Mutating a minibinder against Synechococcus peptide deformylase

The surface this binder covers on peptide deformylase, from an unclassified Synechococcus, combines nonpolar side chains, exposed loop backbone, a proline-rich loop and the end of the chain. The 63-residue binder meets it with two helices and a short C-terminal tail.

Target sequence: MSIRSVLRIGHPSLRGRSTEIPDDWFGSQRLQTLIDDLFDTKSACSGAGIAAPQIGEPWRVFVLGMKHNPRYPEAPPLPERVVINPVFKAIGEESTTFWEGCLSVPGLRGEVKRSKYIHLQYQDQDGASHQEELEGFHARAIQHEVDHLDGVFFTDRLTRTVAFGFIDELQAHGLIP

Starting binder sequence: MSFDPFRFFDAIIERYDELYREYQRRFRRLARNGEPPSDSDRELMRRLERLPPWVHMIAMMEF

Backbone model:
Amino acid sequence: MSIRSVLRIGHPSLRGRSTEIPDDWFGSQRLQTLIDDLFDTKSACSGAGIAAPQIGEPWRVFVLGMKHNPRYPEAPPLPERVVINPVFKAIGEESTTFWEGCLSVPGLRGEVKRSKYIHLQYQDQDGASHQEELEGFHARAIQHEVDHLDGVFFTDRLTRTVAFGFIDELQAHGLIP
Amino acid sequence: MSFDPFRFFDAIIERYDELYREYQRRFRRLARNGEPPSDSDRELMRRLERLPPWVHMIAMMEF
Repeated sequence: MSIRSVLRIGHPSLRGRSTEIPDDWFGSQRLQTLIDDLFDTKSACSGAGIAAPQIGEPWRVFVLGMKHNPRYPEAPPLPERVVINPVFKAIGEESTTFWEGCLSVPGLRGEVKRSKYIHLQYQDQDGASHQEELEGFHARAIQHEVDHLDGVFFTDRLTRTVAFGFIDELQAHGLIP
Repeated sequence: MSFDPFRFFDAIIERYDELYREYQRRFRRLARNGEPPSDSDRELMRRLERLPPWVHMIAMMEF
């Protein structure tokens, strides 16, 4: 269990396609250590999610979760979730547009259009298969993290080239909440 | 689990998006024309200010 360095955009490893976790890894210490390191690193960075390639581990694994923030007492915590070998498809053609940020692109935000509804297939940390239909911000988060596994960043999907900037500047000028 | 925090966030994002698009349209017009805001324009501003402050937290999230 350790806090890992987060690789930043420009590092060449971030642009590759990550490898599926093989069936015989489930239940291994190797996989559990990877998952623990992802959670520890995400928590240390105050992130809502992190994908394994962001810590230099090119495996198709990401985690989500964010503990309760006392500055926002009405906002619920995001429960921890482990997603391994994900595959998703859009359901329909509806999309949503909102600002995204990434631990590998610190301090910056970009406006990105994502599918509003997705069907997700994945394995949990025990190797059991699951299917879910997700929508809205949850679907956005999943699509963002799956992109990392394919070497794609939110900066590749901006609605417009100029819909991108430092979050403090965007907030100061009323361009982002 | 019956509670989904993402649905809670979705409700806030949807309400924000509705108001924010109208805000941008009106205030670009006012700036362009040099006009003071109307009572209707000021009410829209007050509605945006009354949105829960954690819409900011959602925009701050990093993945």

All structures and effects of mutations here are inferred from computer predictions, not measured. Every mutation is in the binder, and each step is compared with the best design so far, initially the starting sequence.

The first step changes phenylalanine 6 to leucine and histidine 56 to tryptophan, and computed binding goes down. Phe6, in the first helix, rests against target Leu78, Phe137 and His138, while His56, in the second, hydrogen-bonds to target Gln171 and the Pro177 backbone. The mutant cannot be placed reliably, so the cause is unclear. Both mutations are dropped.

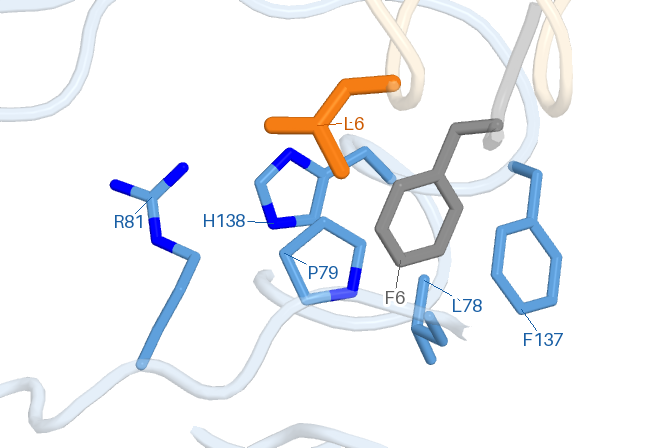
Phenylalanine 6 to leucine near target Leu78, Phe137 and His138, with the old side chain gray, the new one orange and target residues blue. Throughout, dashed lines are the polar contacts of just the one model drawn; the text goes by what most predictions agree on, which may be fewer bonds.

Phenylalanine 3 to methionine is predicted to be harmless, though no improvement. This N-terminal loop residue loses its contact with target Pro76, which suggests that the contact matters little. Phe3 stays.

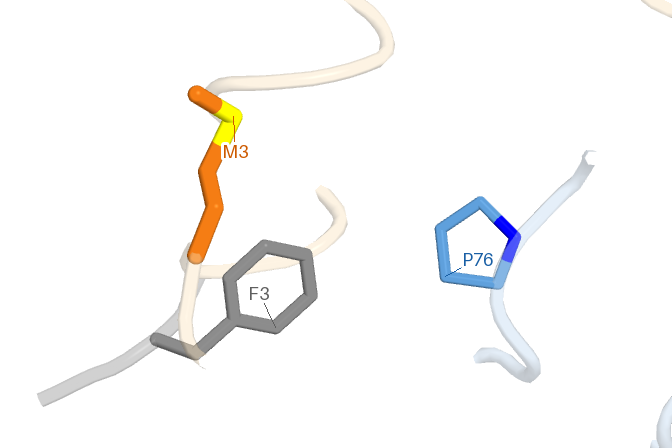
Phenylalanine 3 to methionine beside target Pro76.

Phenylalanine 6 to valine with alanine 59 to isoleucine ranks lower. Valine offers much less nonpolar surface than the ring, and isoleucine adds bulk where the second helix meets target Pro177. With no dependable model of the complex, neither can be singled out, and neither is kept.

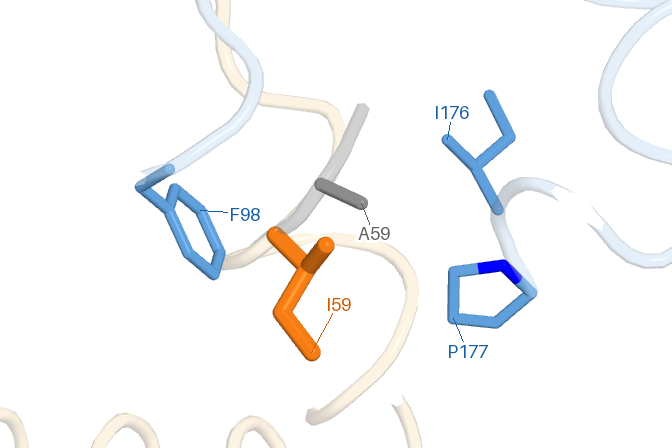
Alanine 59 to isoleucine near target Phe98, Ile176 and Pro177.

The next step combines phenylalanine 8 to methionine, phenylalanine 9 to histidine, methionine 61 to glutamine and glutamate 62 to glycine. It is expected to hurt. The original phenylalanines both touch target Pro76, Met61 lies against target Met66, Leu78 and Phe137, and Glu62 forms a salt bridge with target Arg109. Added polarity and a looser tail could both be costly, but the mutant's position is too uncertain to tell. The set is discarded.

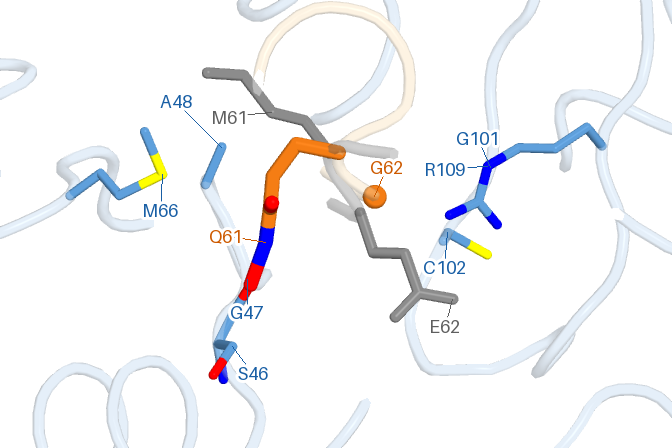
Glutamate 62 to glycine and methionine 61 to glutamine near target Ala48, Met66 and Arg109.

With alanine 59 to isoleucine and glutamate 62 to proline, computed binding goes up sharply. Ile59 reaches target Phe98 as well as Pro177, although the backbone hydrogen bond from position 59 to target Arg109 disappears. Pro62 gives up the salt bridge but keeps the backbone bond to target Ala48 and contact with Cys102 and Leu103. Fuller nonpolar packing or a stiffer tail could explain the gain. Both carry forward, and Ile59's presence here points suspicion at Val6 in the earlier pairing.

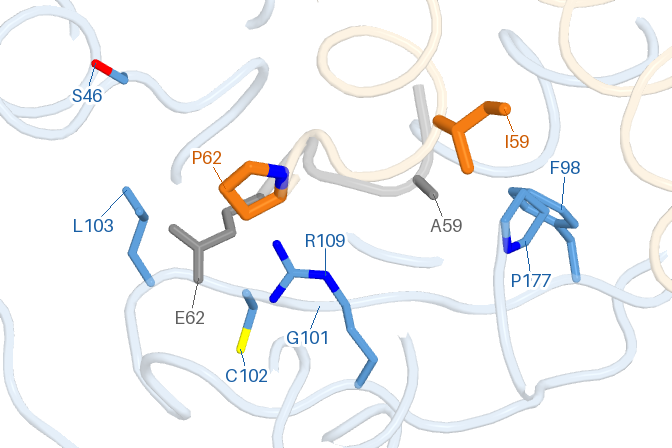
Glutamate 62 to proline and alanine 59 to isoleucine near target Phe98, Leu103, Arg109 and Pro177.

Phenylalanine 6 to tryptophan with histidine 56 to methionine has a positive predicted effect. The larger ring keeps target Leu78, Phe137 and His138, leaves Pro79, and extends to Leu64 and Ala141. Met56 still touches target Pro177 but no longer hydrogen-bonds to it. Better filling of the pocket at position 6 would fit the leucine and valine results, though none of these mutations is tested alone. This becomes the best design so far.

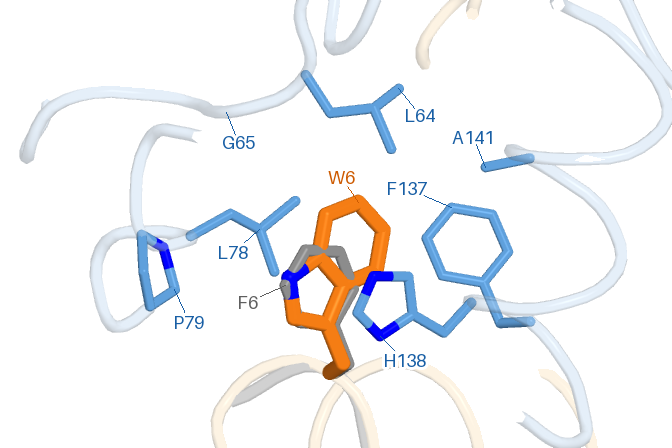
Phenylalanine 6 to tryptophan among target Leu64, Leu78, Phe137, His138 and Ala141.

Aspartate 10 to asparagine, proline 53 to serine, methionine 57 to glycine and methionine 60 to alanine are together predicted to be harmful. Asn10 preserves the aspartate's contacts, but Ser53 and Gly57 only graze target Tyr72. Position 57 also loses target Met66, and position 60 loses Ile167 and Ile176. Lost nonpolar packing is the likely cost, and glycine may destabilize the helix. None is retained.

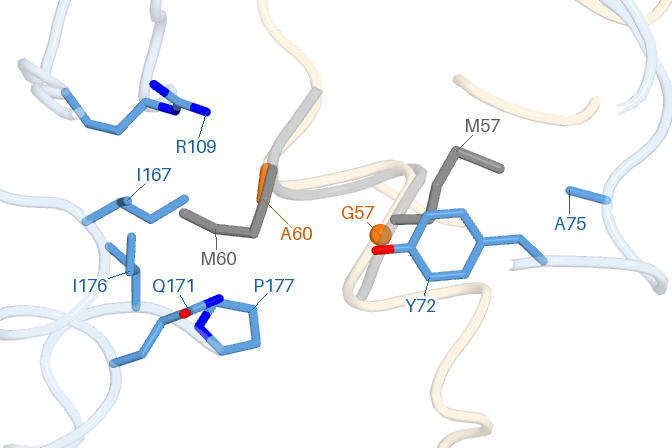
Methionine 60 to alanine and methionine 57 to glycine near target Tyr72, Ile167 and Ile176.

Computed binding goes down steeply for phenylalanine 9 to leucine, tryptophan 54 to phenylalanine, isoleucine 59 to leucine and phenylalanine 63 to leucine. Leu9 loses target Pro76 and Phe137, keeping only Leu78. Phe54 retains the tryptophan's partners, and Leu59 rests on target Phe98. Leu63 keeps most of its neighbors, including target Phe137 and His144, but loses Ala48. Smaller side chains may fill these sites less well, although no one mutation can be blamed. All are dropped.

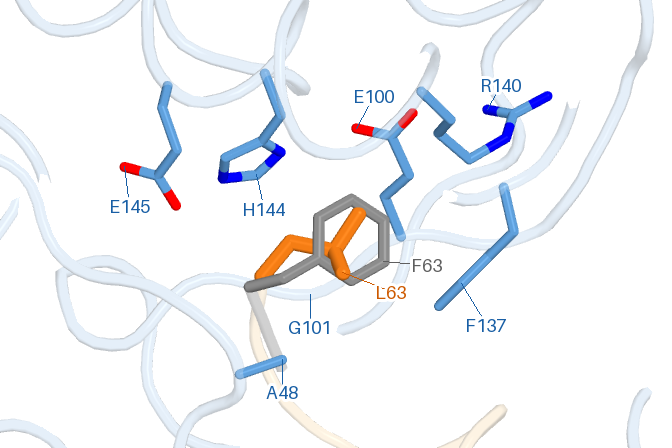
Phenylalanine 63 to leucine near target Ala48, Phe137, Arg140 and His144.

Alanine 31 to lysine leaves computed binding about level. Neither side chain, far along the first helix, makes lasting contact with the target, and small shifts in the tail's contacts bring no gain. Ala31 stays.

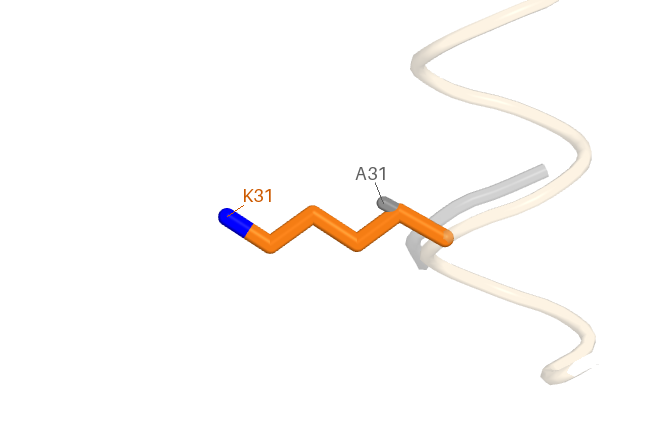
Alanine 31 to lysine, with no target residue close enough to draw.

Proline 52 to alanine is expected to help. The proline has no stable contact, whereas alanine touches target Pro177. Binder Tyr16 also reaches Pro177, while Tyr20 leaves it. Removing a rigid ring from the second helix may let the binder settle differently against the target's C-terminus. Ala52 is adopted.

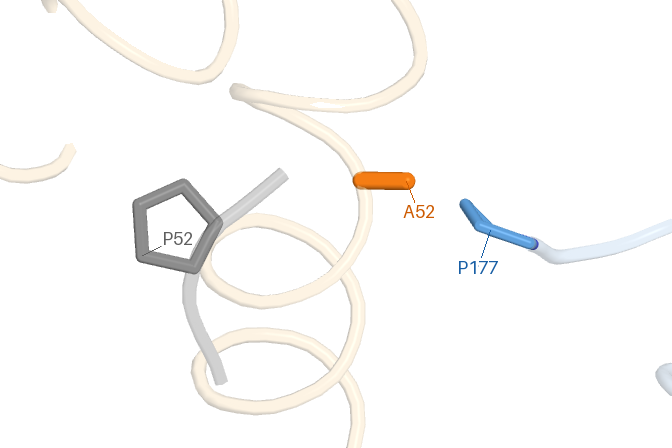
Proline 52 to alanine beside target Pro177, with the old binder laid onto the new pose.

For methionine 56 to glutamine, the predicted effect is neutral. Glutamine keeps target Pro177 but loses Ile176, so this position seems to accept a polar side chain. Binder Ala52 also loses Pro177, suggesting that this contact alone does not explain its benefit. Met56 remains.

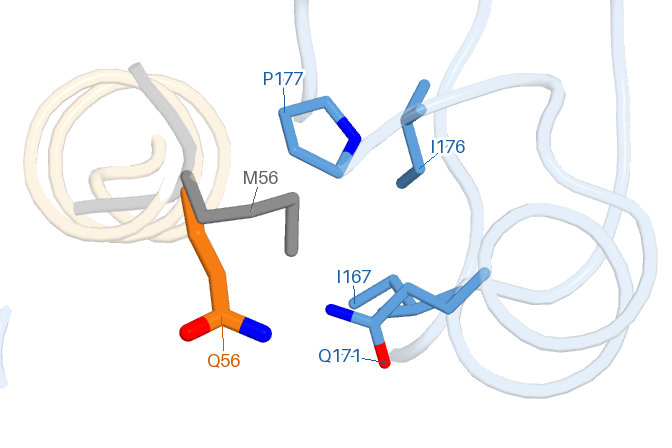
Methionine 56 to glutamine near target Gln171, Ile176 and Pro177.

Proline 62 to arginine ranks about the same. Arginine keeps the backbone bond to target Ala48 and adds hydrogen bonds to the backbones of Gly49 and Cys45, but brings a positive charge close to target Arg109. These effects may cancel. Pro62 is kept.

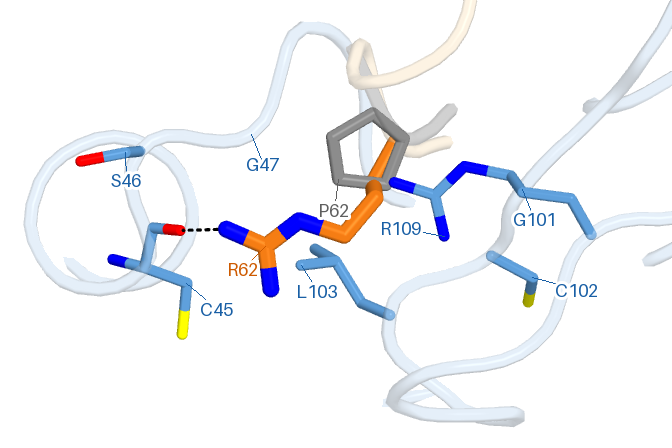
Proline 62 to arginine near target Cys45, Cys102, Leu103 and Arg109.

Aspartate 17 to glutamine, tyrosine 20 to lysine, methionine 45 to leucine and proline 62 to glutamate together rank higher. Gln17 gains a hydrogen bond to the backbone of target Thr97. Glu62 restores the salt bridge with target Arg109 and bonds through its backbone to Gly49 as well as Ala48. Position 20 only brushes the target before and after, and position 45 stays clear. The new polar contacts plausibly contribute, but their shares are unknown. The whole set carries forward.

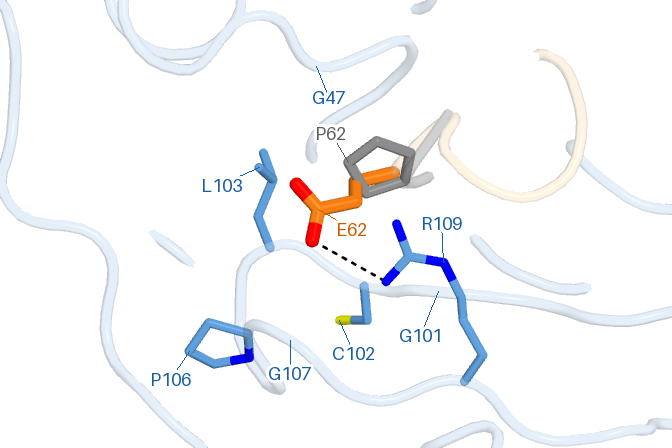
Proline 62 to glutamate near target Gly101, Cys102, Leu103 and Arg109.

Methionine 60 to leucine with glutamate 62 to glutamine makes little difference to computed binding. Leu60 keeps the contact with target Ile167 and the backbone bond to Arg109. Gln62 loses the salt bridge and some packing but holds its backbone bonds to target Ala48 and Gly49, so the charge appears dispensable. The best design so far stands.

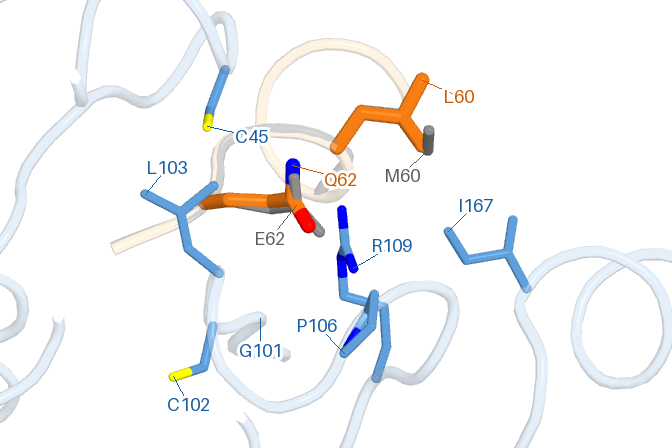
Glutamate 62 to glutamine and methionine 60 to leucine near target Leu103, Arg109 and Ile167.

Phenylalanine 8 to glycine, aspartate 10 to leucine, isoleucine 13 to alanine and glutamate 62 to isoleucine have a strongly negative predicted effect. Gly8 loses target Pro76. Leu10 and Ala13 both lose target Phe137, including the aspartate's hydrogen bond to its backbone. Ile62 loses its links to target Arg109 and Gly49. Since proline also lacks those links and is tolerated, the first helix is the likelier source of the drop. The set is discarded.

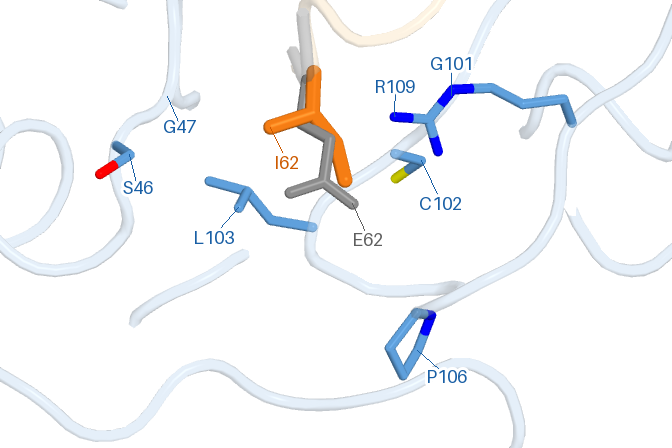
Glutamate 62 to isoleucine near target Gly101, Cys102, Leu103 and Arg109.

Arginine 7 to lysine with alanine 52 to glutamate is expected neither to help nor to hurt. Lys7 loses the salt bridge to target Glu135, while Glu52 touches target Pro177 as alanine does. Neither that bridge nor a small residue at 52 seems necessary. The pair is not adopted.

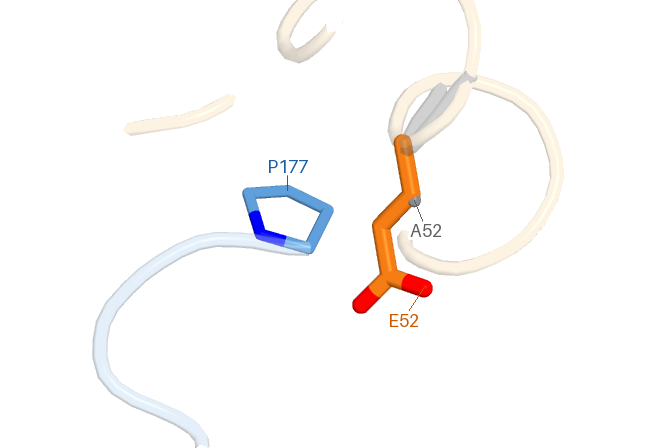
Alanine 52 to glutamate beside target Pro177.

The best design overall is the one from the step that introduces Gln17. It differs from the start by Trp6, Gln17, Lys20, Leu45, Ala52, Met56 and Ile59, ranks far higher, and has a confidently predicted interface.

Final binder sequence: MSFDPWRFFDAIIERYQELKREYQRRFRRLARNGEPPSDSDRELLRRLERLAPWVMMIIMMEF

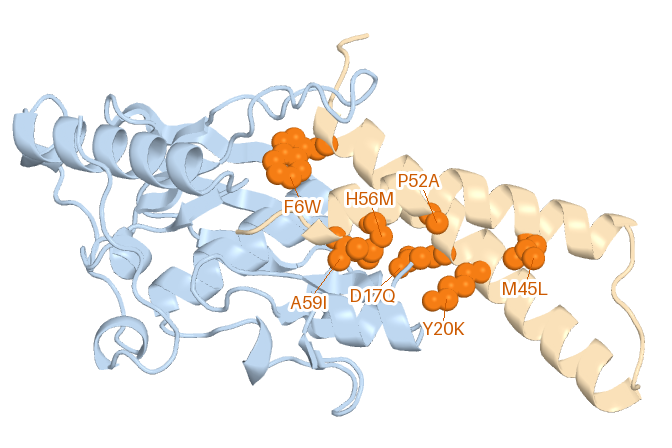
The final complex, with the target pale blue, the binder pale orange and side chains that differ from the start as orange spheres.

The predictions favor broad nonpolar coverage around target Phe137 and Phe98. On the binder, that means tryptophan at 6 reaching target Leu64 and Ala141, aromatic rings at 9 and 63, and isoleucines at 13 and 59 against target Phe98. They also favor substantial nonpolar side chains at binder 57 and 60, facing target Tyr72 and Ile167, and alanine or glutamate over proline at 52.

The favored polar contacts mostly involve target backbone: binder Asp10 with Phe137, Gln17 with Thr97, and the tail with Ala48, Gly49, Gly101 and Leu103. Salt bridges to target Arg109 and Glu135 look optional, and binder positions 3, 31, 56 and 62 allow some variety. The predictions mainly argue against shrinking the nonpolar contact residues or making several of them polar at once, though that evidence comes from combined mutations and is less certain for any single position.